# Minibinder mutations against a Chelatococcus reniformis monooxygenase

The target was a monooxygenase from Chelatococcus reniformis, possibly a single domain of the protein.

Target sequence: MRKGQPMPVLLIVSYVPSEAQEAIAAADRRASAERINALDGFRWKFWVREAAAGTRGGVYLFDSLEAARAWGEPTRERLSAAGGREVTIRYLDFDEALSAVNHAPF

Starting minibinder: SERRSRREIVQAVREAAERLLELFEKSDNPRDYEEYLDFAIDMLAYVRANGGDEEEEEDAAGSSASQ

Folding the sequences together gives this model.
């Protein structure tokens, strides 16, 4: 397959939430989830947490690195400003052929 | 005690909202950063609901509900 289009990108977000972030999480999460459906190049998101590390986050799929960065870099700032700690943002390419063998949704 | 802890949480939420508003105001393209404003609004709504009157029993009853 010839590539004339940007490659899709996984955006991985992780952070240790502040008390402020935990306090509003239940009331805010559905509204936030609905708003992100409108992001340019957005395909889907898993809302994730890791109990052992005390983190929350997301695994997103975007149409391109440009789309992923347009959301991910402001998100880094926003999470830190709200008091989040250990904020990490990763942008990952993935092997579409191998991932399709395992039925990854892309 | 617990009432002080709730006041501390509400204050932390208010401060977070203020920082998000600062980010929104400093953004070069506010349309690209409307999420800062949306989150600040959500946080201020929390402050309004939980920190308006510390003497209200509704705050205690509300906190027993599912926070």
């Amino acid at each position: 397959m010839r590539k004339g289009q940007p490659m899709p990108v996984l955006l991985i977000v992780s952070y240790v939430p502040s008390e402020a972030q935990e306090a509003i999480a239940a009331a805010d999460r559905r509204a936030s989830a609905e708003r992100i459906n409108a992001l340019d190049g957005f395909r889907w998101k898993f809302w994730v947490r890791e109990a052992a590390a005390g983190t929350r986050g997301g695994v997103y799929l975007f149409d391109s690195l440009e789309a992923a960065r347009a959301w991910g870099e402001p998100t880094r700032e926003r999470l830190s400003a709200a008091g989040g700690r250990e904020v990490t943002i990763r942008y990952l390419d993935f092997d579409e052929a191998l991932s399709a063998v395992n039925h990854a949704p892309f | 005690s617990e009432r002080r802890s709730r006041r501390e949480i509400v204050q932390a939420v208010r401060e977070a909202a203020e920082r998000l508003l600062e980010l929104f105001e400093k953004s070069d393209n506010p349309r690209d950063y409307e999420e800062y404003l949306d989150f600040a609004i959500d946080m201020l709504a929390y402050v309004r609901a939980n920190g308006g009157d510390e003497e209200e029993e509704e705050d205690a009853a509300g906190s027993s509900a599912s926070q």

All structures and outcomes below were predicted computationally, and none was measured in a binding experiment.

## 1. Design A16N/Y36F/F39Y

The binder mutations A16N/Y36F/F39Y scored below the starting sequence, which remained the template (the best design so far). In the template, A16 lay against target A82, Y36 hydrogen-bonded to target E77 and the P74 backbone, and F39 contacted target D28, S32 and R78. The variant could not be placed reliably. Y36F removed a hydrogen-bonding hydroxyl, but its effect could not be separated from the others.

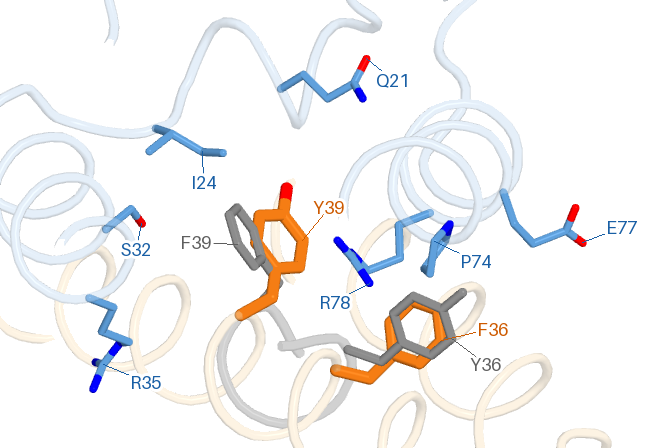
F39Y and Y36F near target R35, P74, E77 and R78, with old side chains in gray, new ones in orange and target residues in blue. These views use one predicted model apiece and draw its polar contacts as dashes; the text follows the consensus of the predictions, so the two can differ.

## 2. Design I9W/V13H/Y33V/Q67E

I9W/V13H/Y33V/Q67E was predicted to bind worse than the template and was dropped. Binder I9 had grazed target E19 and A23, V13 had rested on target A20 and I24, and Y33 on target P74; Q67, in the tail, had no regular partner. The variant's binding mode was uncertain. Larger rings at 9 and 13 may have crowded the first helix against the target.

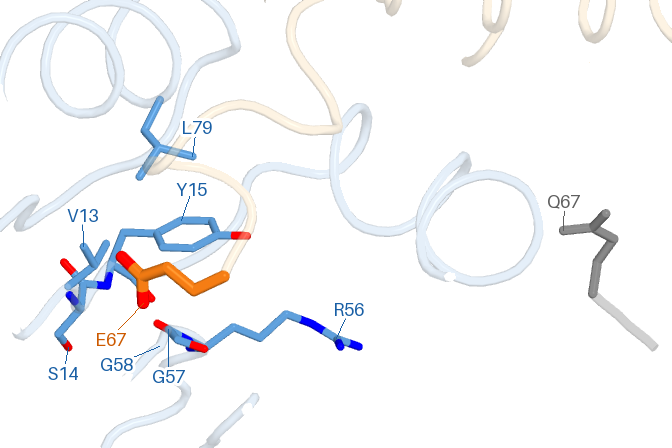
Q67E near target Y15, R56 and L79, with the variant overlaid on the template's pose.

## 3. Design L20F

L20F alone was predicted to be harmful and was not kept. Binder L20, on the first helix, had lain against target R78, and with phenylalanine no dependable complex emerged. Both residues are hydrophobic, so the larger, rigid ring probably fitted this site less well.

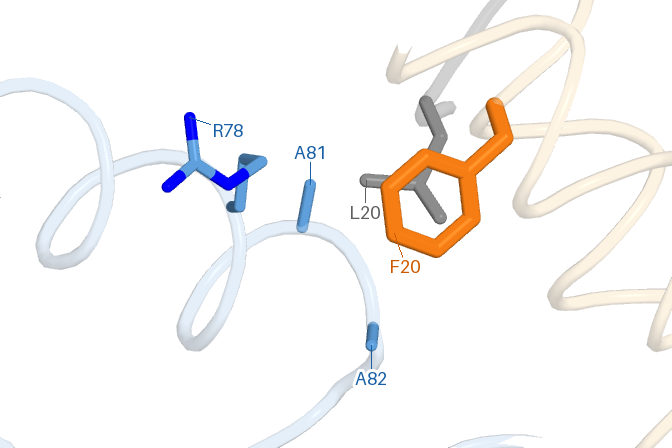
L20F beside target R78, A81 and A82.

## 4. Design V13L/A16Q/R19D/D38Q

V13L/A16Q/R19D/D38Q was inferior by the score, leaving the template unchanged. Binder V13 and A16 had met nonpolar target residues, R19 had hydrogen-bonded to the target A81 backbone, and D38 had formed a salt bridge with target R35. The variant's placement was unresolved. Added bulk at 13 and 16, or the altered charges at 19 and 38, could have been responsible.

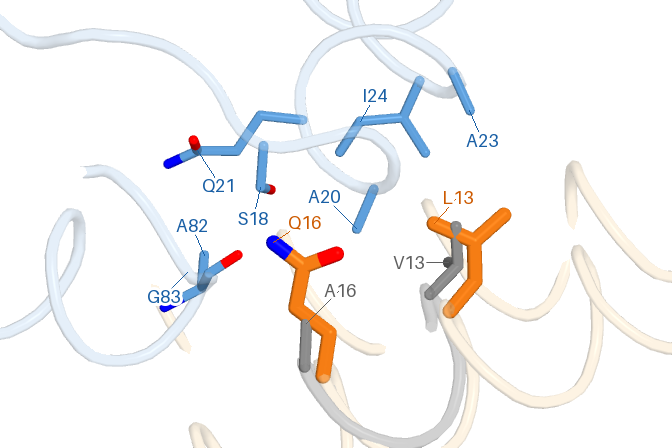
A16Q and V13L near target A20, I24 and A82, with the variant overlaid on the template's pose.

## 5. Design L20D

L20D also scored below the template and was discarded. Leucine's contact with target R78 gave way to an uncertain binding mode, although aspartate can in principle pair with arginine. Together with L20F, this suggested that the site needed both the shape and the nonpolar surface of leucine.

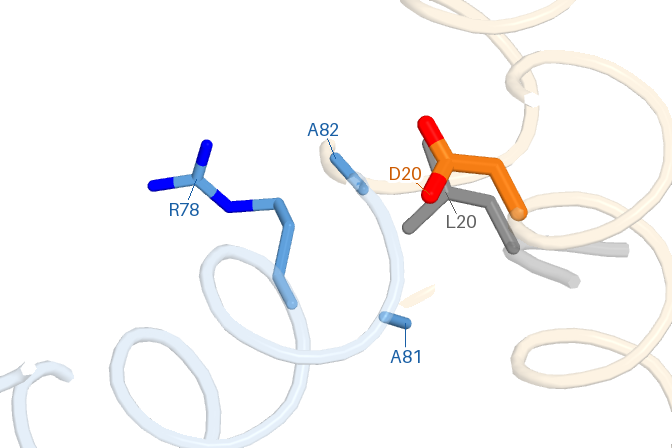
L20D near target R78, A81 and A82, with the variant overlaid on the template's pose.

## 6. Design R19N/F39D/G51Q/A61T

R19N/F39D/G51Q/A61T was predicted to bind better and became the template. On the binder's second helix, D39 gave up phenylalanine's contacts with target D28 and S32 but formed salt bridges with target R35 and R78. N19 preserved the hydrogen bond to the target A81 backbone, Q51 and T61 had no lasting contacts, and the binder moved on the target. An acid between the arginines was a plausible source of the gain, though F39D was not tested alone.

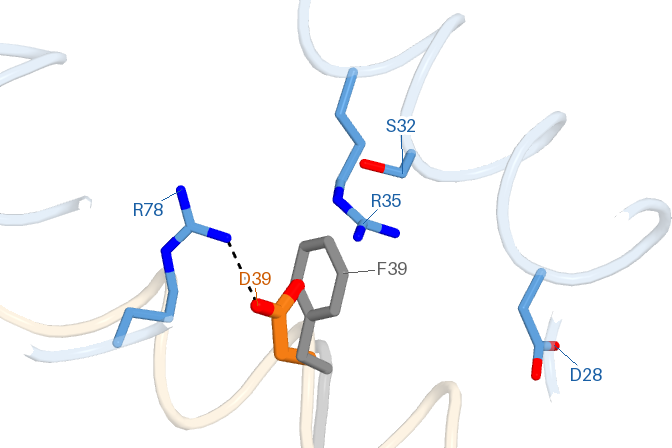
F39D among target D28, S32, R35 and R78.

## 7. Design V13A

V13A was predicted to be helpful and was carried forward. Valine had rested against target A20 and I24, whereas alanine only brushed A20. The binder resettled, bringing its I9 against target E19 and its M43 against target A20 and Q21. The smaller side chain probably let the helices seat more closely, consistent with the poorer designs containing histidine or leucine here.

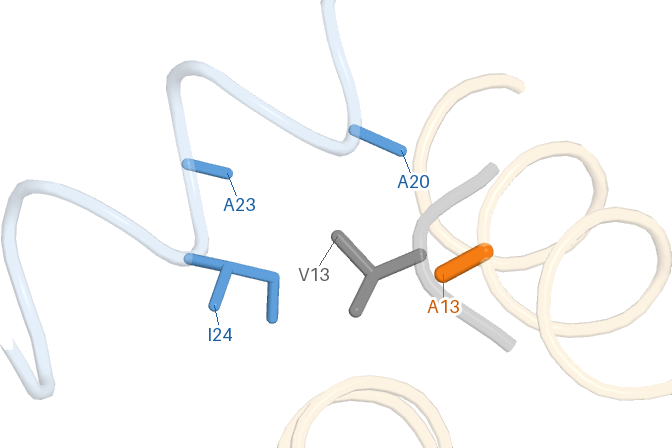
V13A near target A20, A23 and I24.

## 8. Design L20F

Repeated on the updated template, L20F scored far below it and was again rejected. Binder L20 now contacted target A81 as well as R78, while the phenylalanine variant had no trustworthy placement. The changed seating had apparently made no room for the ring.

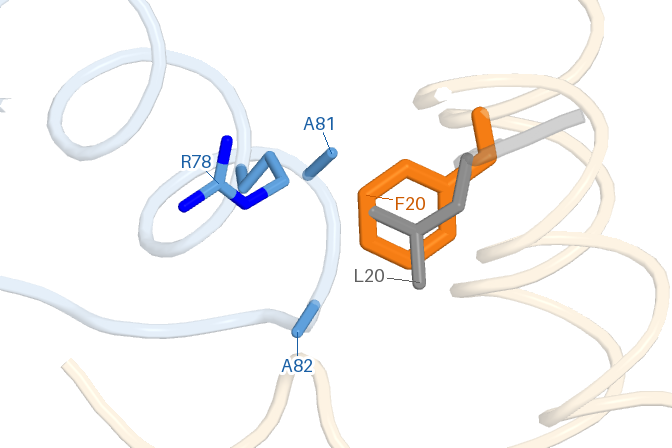
L20F next to target R78, A81 and A82.

## 9. Design S64P

S64P was predicted to be harmless but brought no clear gain, so the template stood. Neither serine nor proline at this position in the binder's tail engaged the target consistently, which probably explains why stiffening the backbone there mattered little.

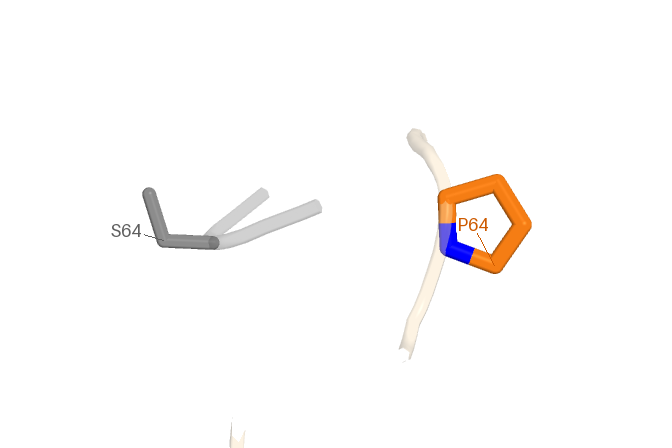
S64P with the template overlaid on the new pose and no target residue close enough to draw.

## 10. Design A12Q/D38E/A49D

A12Q/D38E/A49D was superior by the score and became the template. Binder A12 had only skimmed target A20, whereas Q12 hydrogen-bonded to target E19 and to the backbone of E19 and A20. D38 had by now almost lost touch with target R35, and the longer E38 restored the salt bridge. D49 found no partner, and binder I9 gained contact with target A20. Longer polar side chains at 12 and 38 plausibly helped, although neither was isolated.

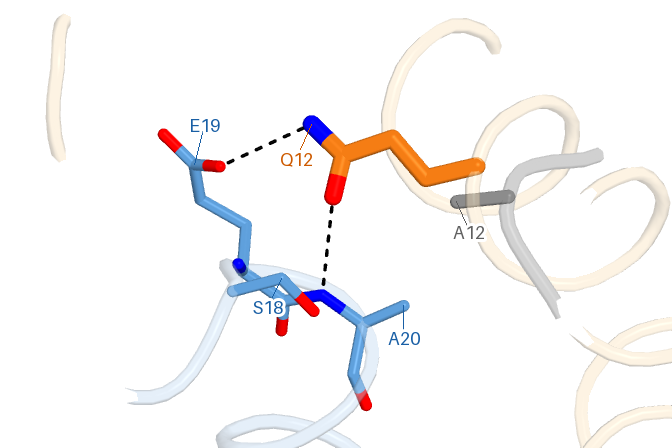
A12Q beside target S18, E19 and A20.

## 11. Design M43Y

M43Y scored about level with the template and was not adopted. Binder M43 had contacted target A20, Q21 and I24; tyrosine kept A20 and I24 but exchanged Q21 for A82. The binder moved, separating its I9 from target A20, L20 from target A82 and L23 from target A81. The ring's new contact may have been offset by these losses along the first helix.

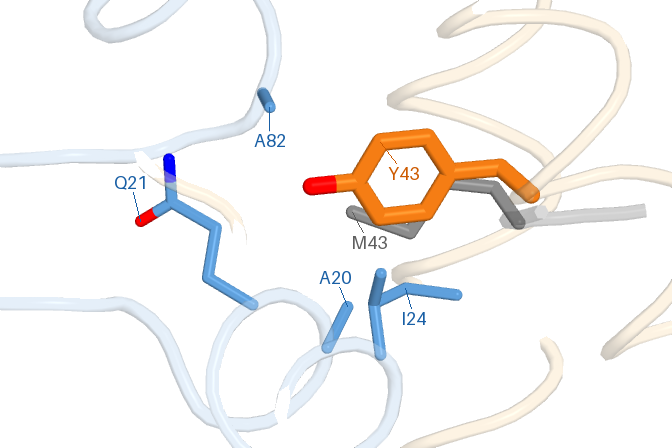
M43Y among target A20, Q21, I24 and A82.

## 12. Design E34W

E34W was predicted to make little difference, and the template was retained. Binder E34 had leaned on target R35, whereas tryptophan had no persistent partner. Binder Y36 gained contact with target E77 and hydrogen bonds to the target backbone at P74 and R78, while L23 lost target A81 and Y46 lost target I24. These changes may have roughly cancelled.

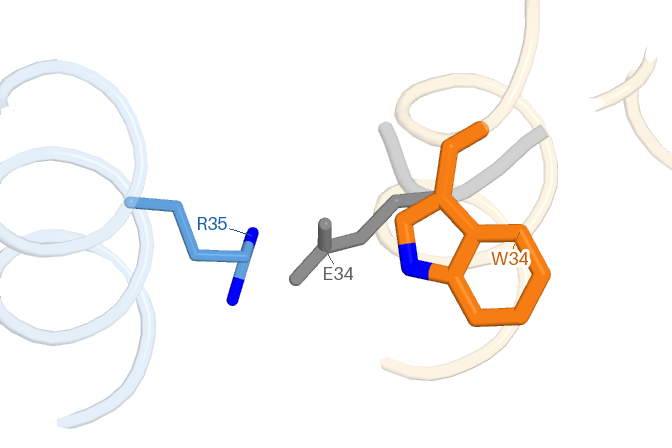
E34W near target R35.

## 13. Design Q12M/L23I/E34R

Q12M/L23I/E34R was predicted to bind far worse and was dropped. The model could not settle on a complex. Methionine lacked the amide with which binder Q12 had bonded to target E19 and A20, isoleucine reshaped the side chain that had met target E77 and A81, and R34 put a positive charge where E34 had touched target R35. Any of these could have contributed.

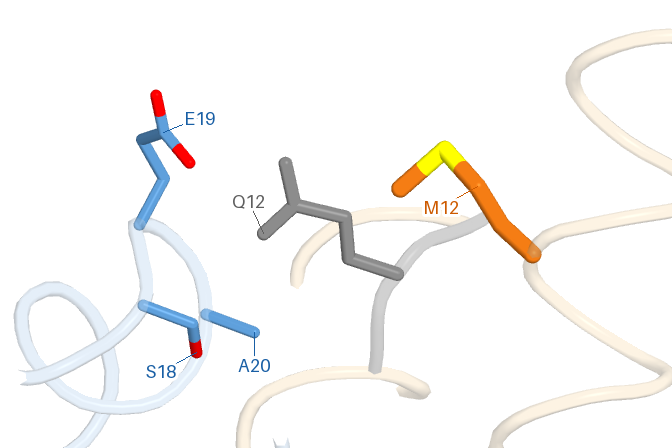
Q12M near target S18, E19 and A20, with the variant overlaid on the template's pose.

## 14. Design Y33R

Y33R scored above the template and replaced it. Binder Y33 had by this stage lost its original contact with target P74, and arginine did not engage the target either. The only contact change was the loss of that between binder Y46 and target I24, so the contacts did not explain the gain.

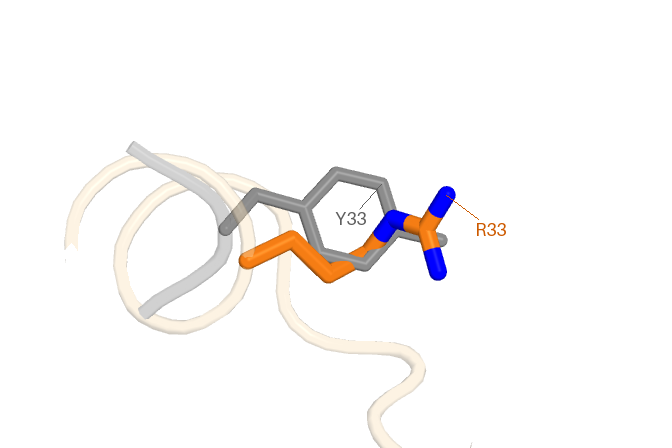
Y33R, with no target residue close enough to draw.

## 15. Design Q12Y/L20W/R31W

Q12Y/L20W/R31W was far inferior by the score and was not kept. In the template, binder Q12 hydrogen-bonded to target E19 and A20, L20 nestled against target R78, A81 and A82, and R31 touched target L39. With aromatic residues at these positions, no reliable arrangement was found. Given the L20F results, tryptophan at 20 was a likely contributor.

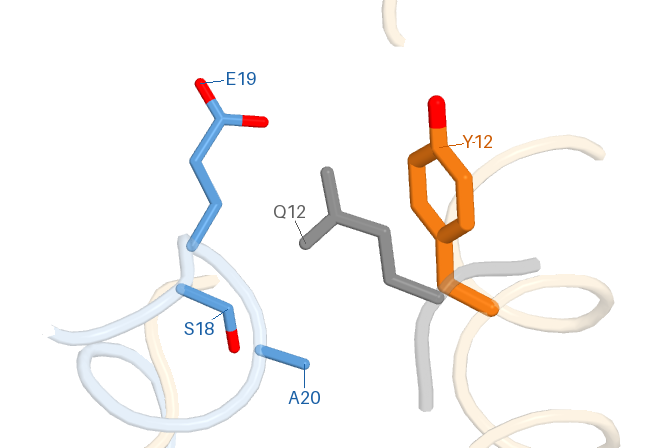
Q12Y near target S18, E19 and A20, with the variant overlaid on the template's pose.

## 16. Design I9T/E35Q/M43Q

I9T/E35Q/M43Q was predicted to be harmful, so the template stayed. Binder T9 kept isoleucine's contacts with target E19 and A20. Q35 remained against target W71 but lost the salt bridge to target R35. Q43 gained a hydrogen bond to the target A20 backbone while losing Q21, and binder L20 parted from target A82. The missing charge pair and reduced nonpolar contact may have outweighed the new bond.

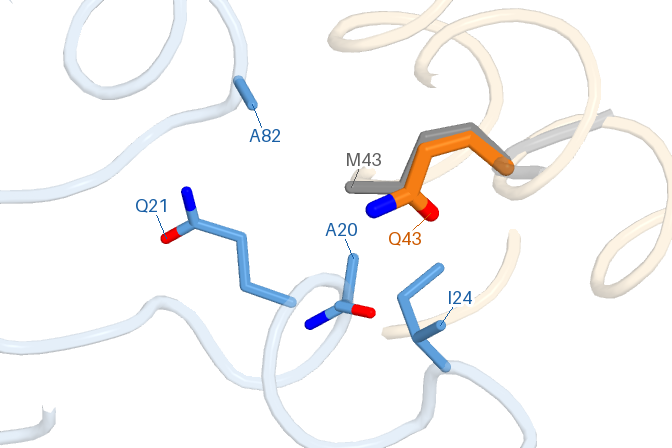
M43Q among target A20, Q21, I24 and A82.

## 17. Design I9H/R31L/M43W

I9H/R31L/M43W scored far below the template and was rejected, despite some added contacts. Binder H9 additionally reached target A23 and W43 reached target A82, while L31 lost arginine's contact with target L39. Elsewhere, binder Q12 lost a hydrogen bond to target E19, L20 lost target A82, and L23 lost target A81. Binder E8 also approached the similarly charged target E19. The larger rings may have displaced the first helix, though no single mutation could be blamed.

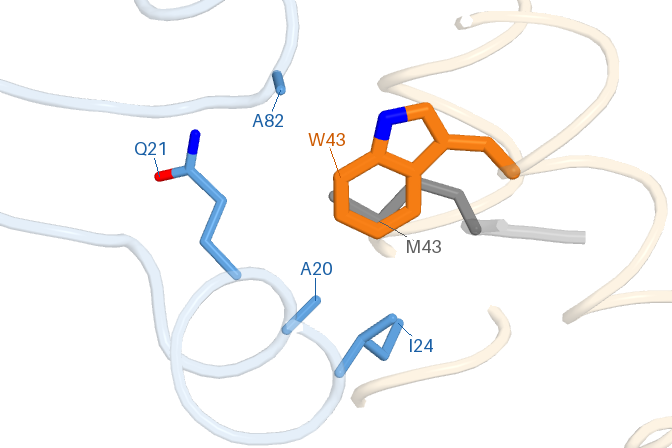
M43W among target A20, Q21, I24 and A82.

## What the predictions favor

Design 14 was the best overall, scoring far above the start with a confidently modelled interface. It carried A12Q/V13A/R19N/Y33R/D38E/F39D/A49D/G51Q/A61T.

Final sequence: SERRSRREIVQQAREAAENLLELFEKSDNPRDREEYLEDAIDMLAYVRDNQGDEEEEEDATGSSASQ

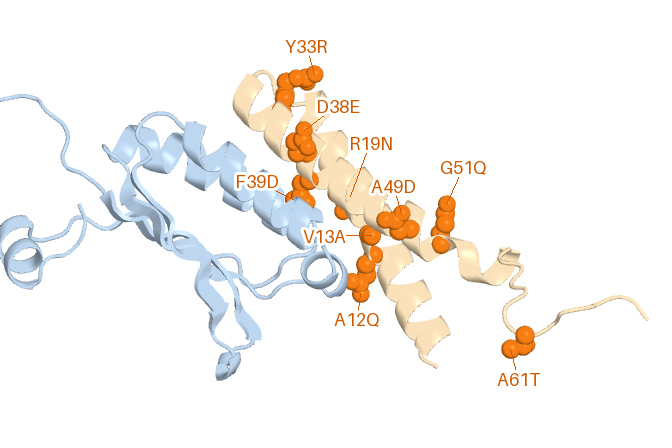
The final complex, with the target in pale blue, the binder in pale orange and side chains differing from the start as orange spheres.

On the binder's first helix, the predictions favored alanine at 13, near target A20, and leucine at 20, against target R78, A81 and A82; both preferences were supported by single mutations. I9, A16 and L23 supplied further nonpolar contact. Amide side chains suited the exposed target backbone, with Q12 bonding to E19 and A20 and N19 to A81, although both arrived alongside other mutations.

On the second helix, the favored designs presented acids to the target's arginines: E35 and E38 to R35, and D39 to R78. Binder Y36 also lay against target R78, and Y46 against target A23. Flexible, nonpolar M43 covered target A20, Q21 and I24, where tyrosine was tolerated without benefit. Arginine was preferred to tyrosine at binder position 33 for reasons the contacts did not reveal.

The predictions argued most clearly against an aromatic or acidic residue at binder position 20. More tentatively, they disfavored added bulk at 13 and 16, large rings at 9, loss of the amide at 12, and neutralizing the acids facing target R35.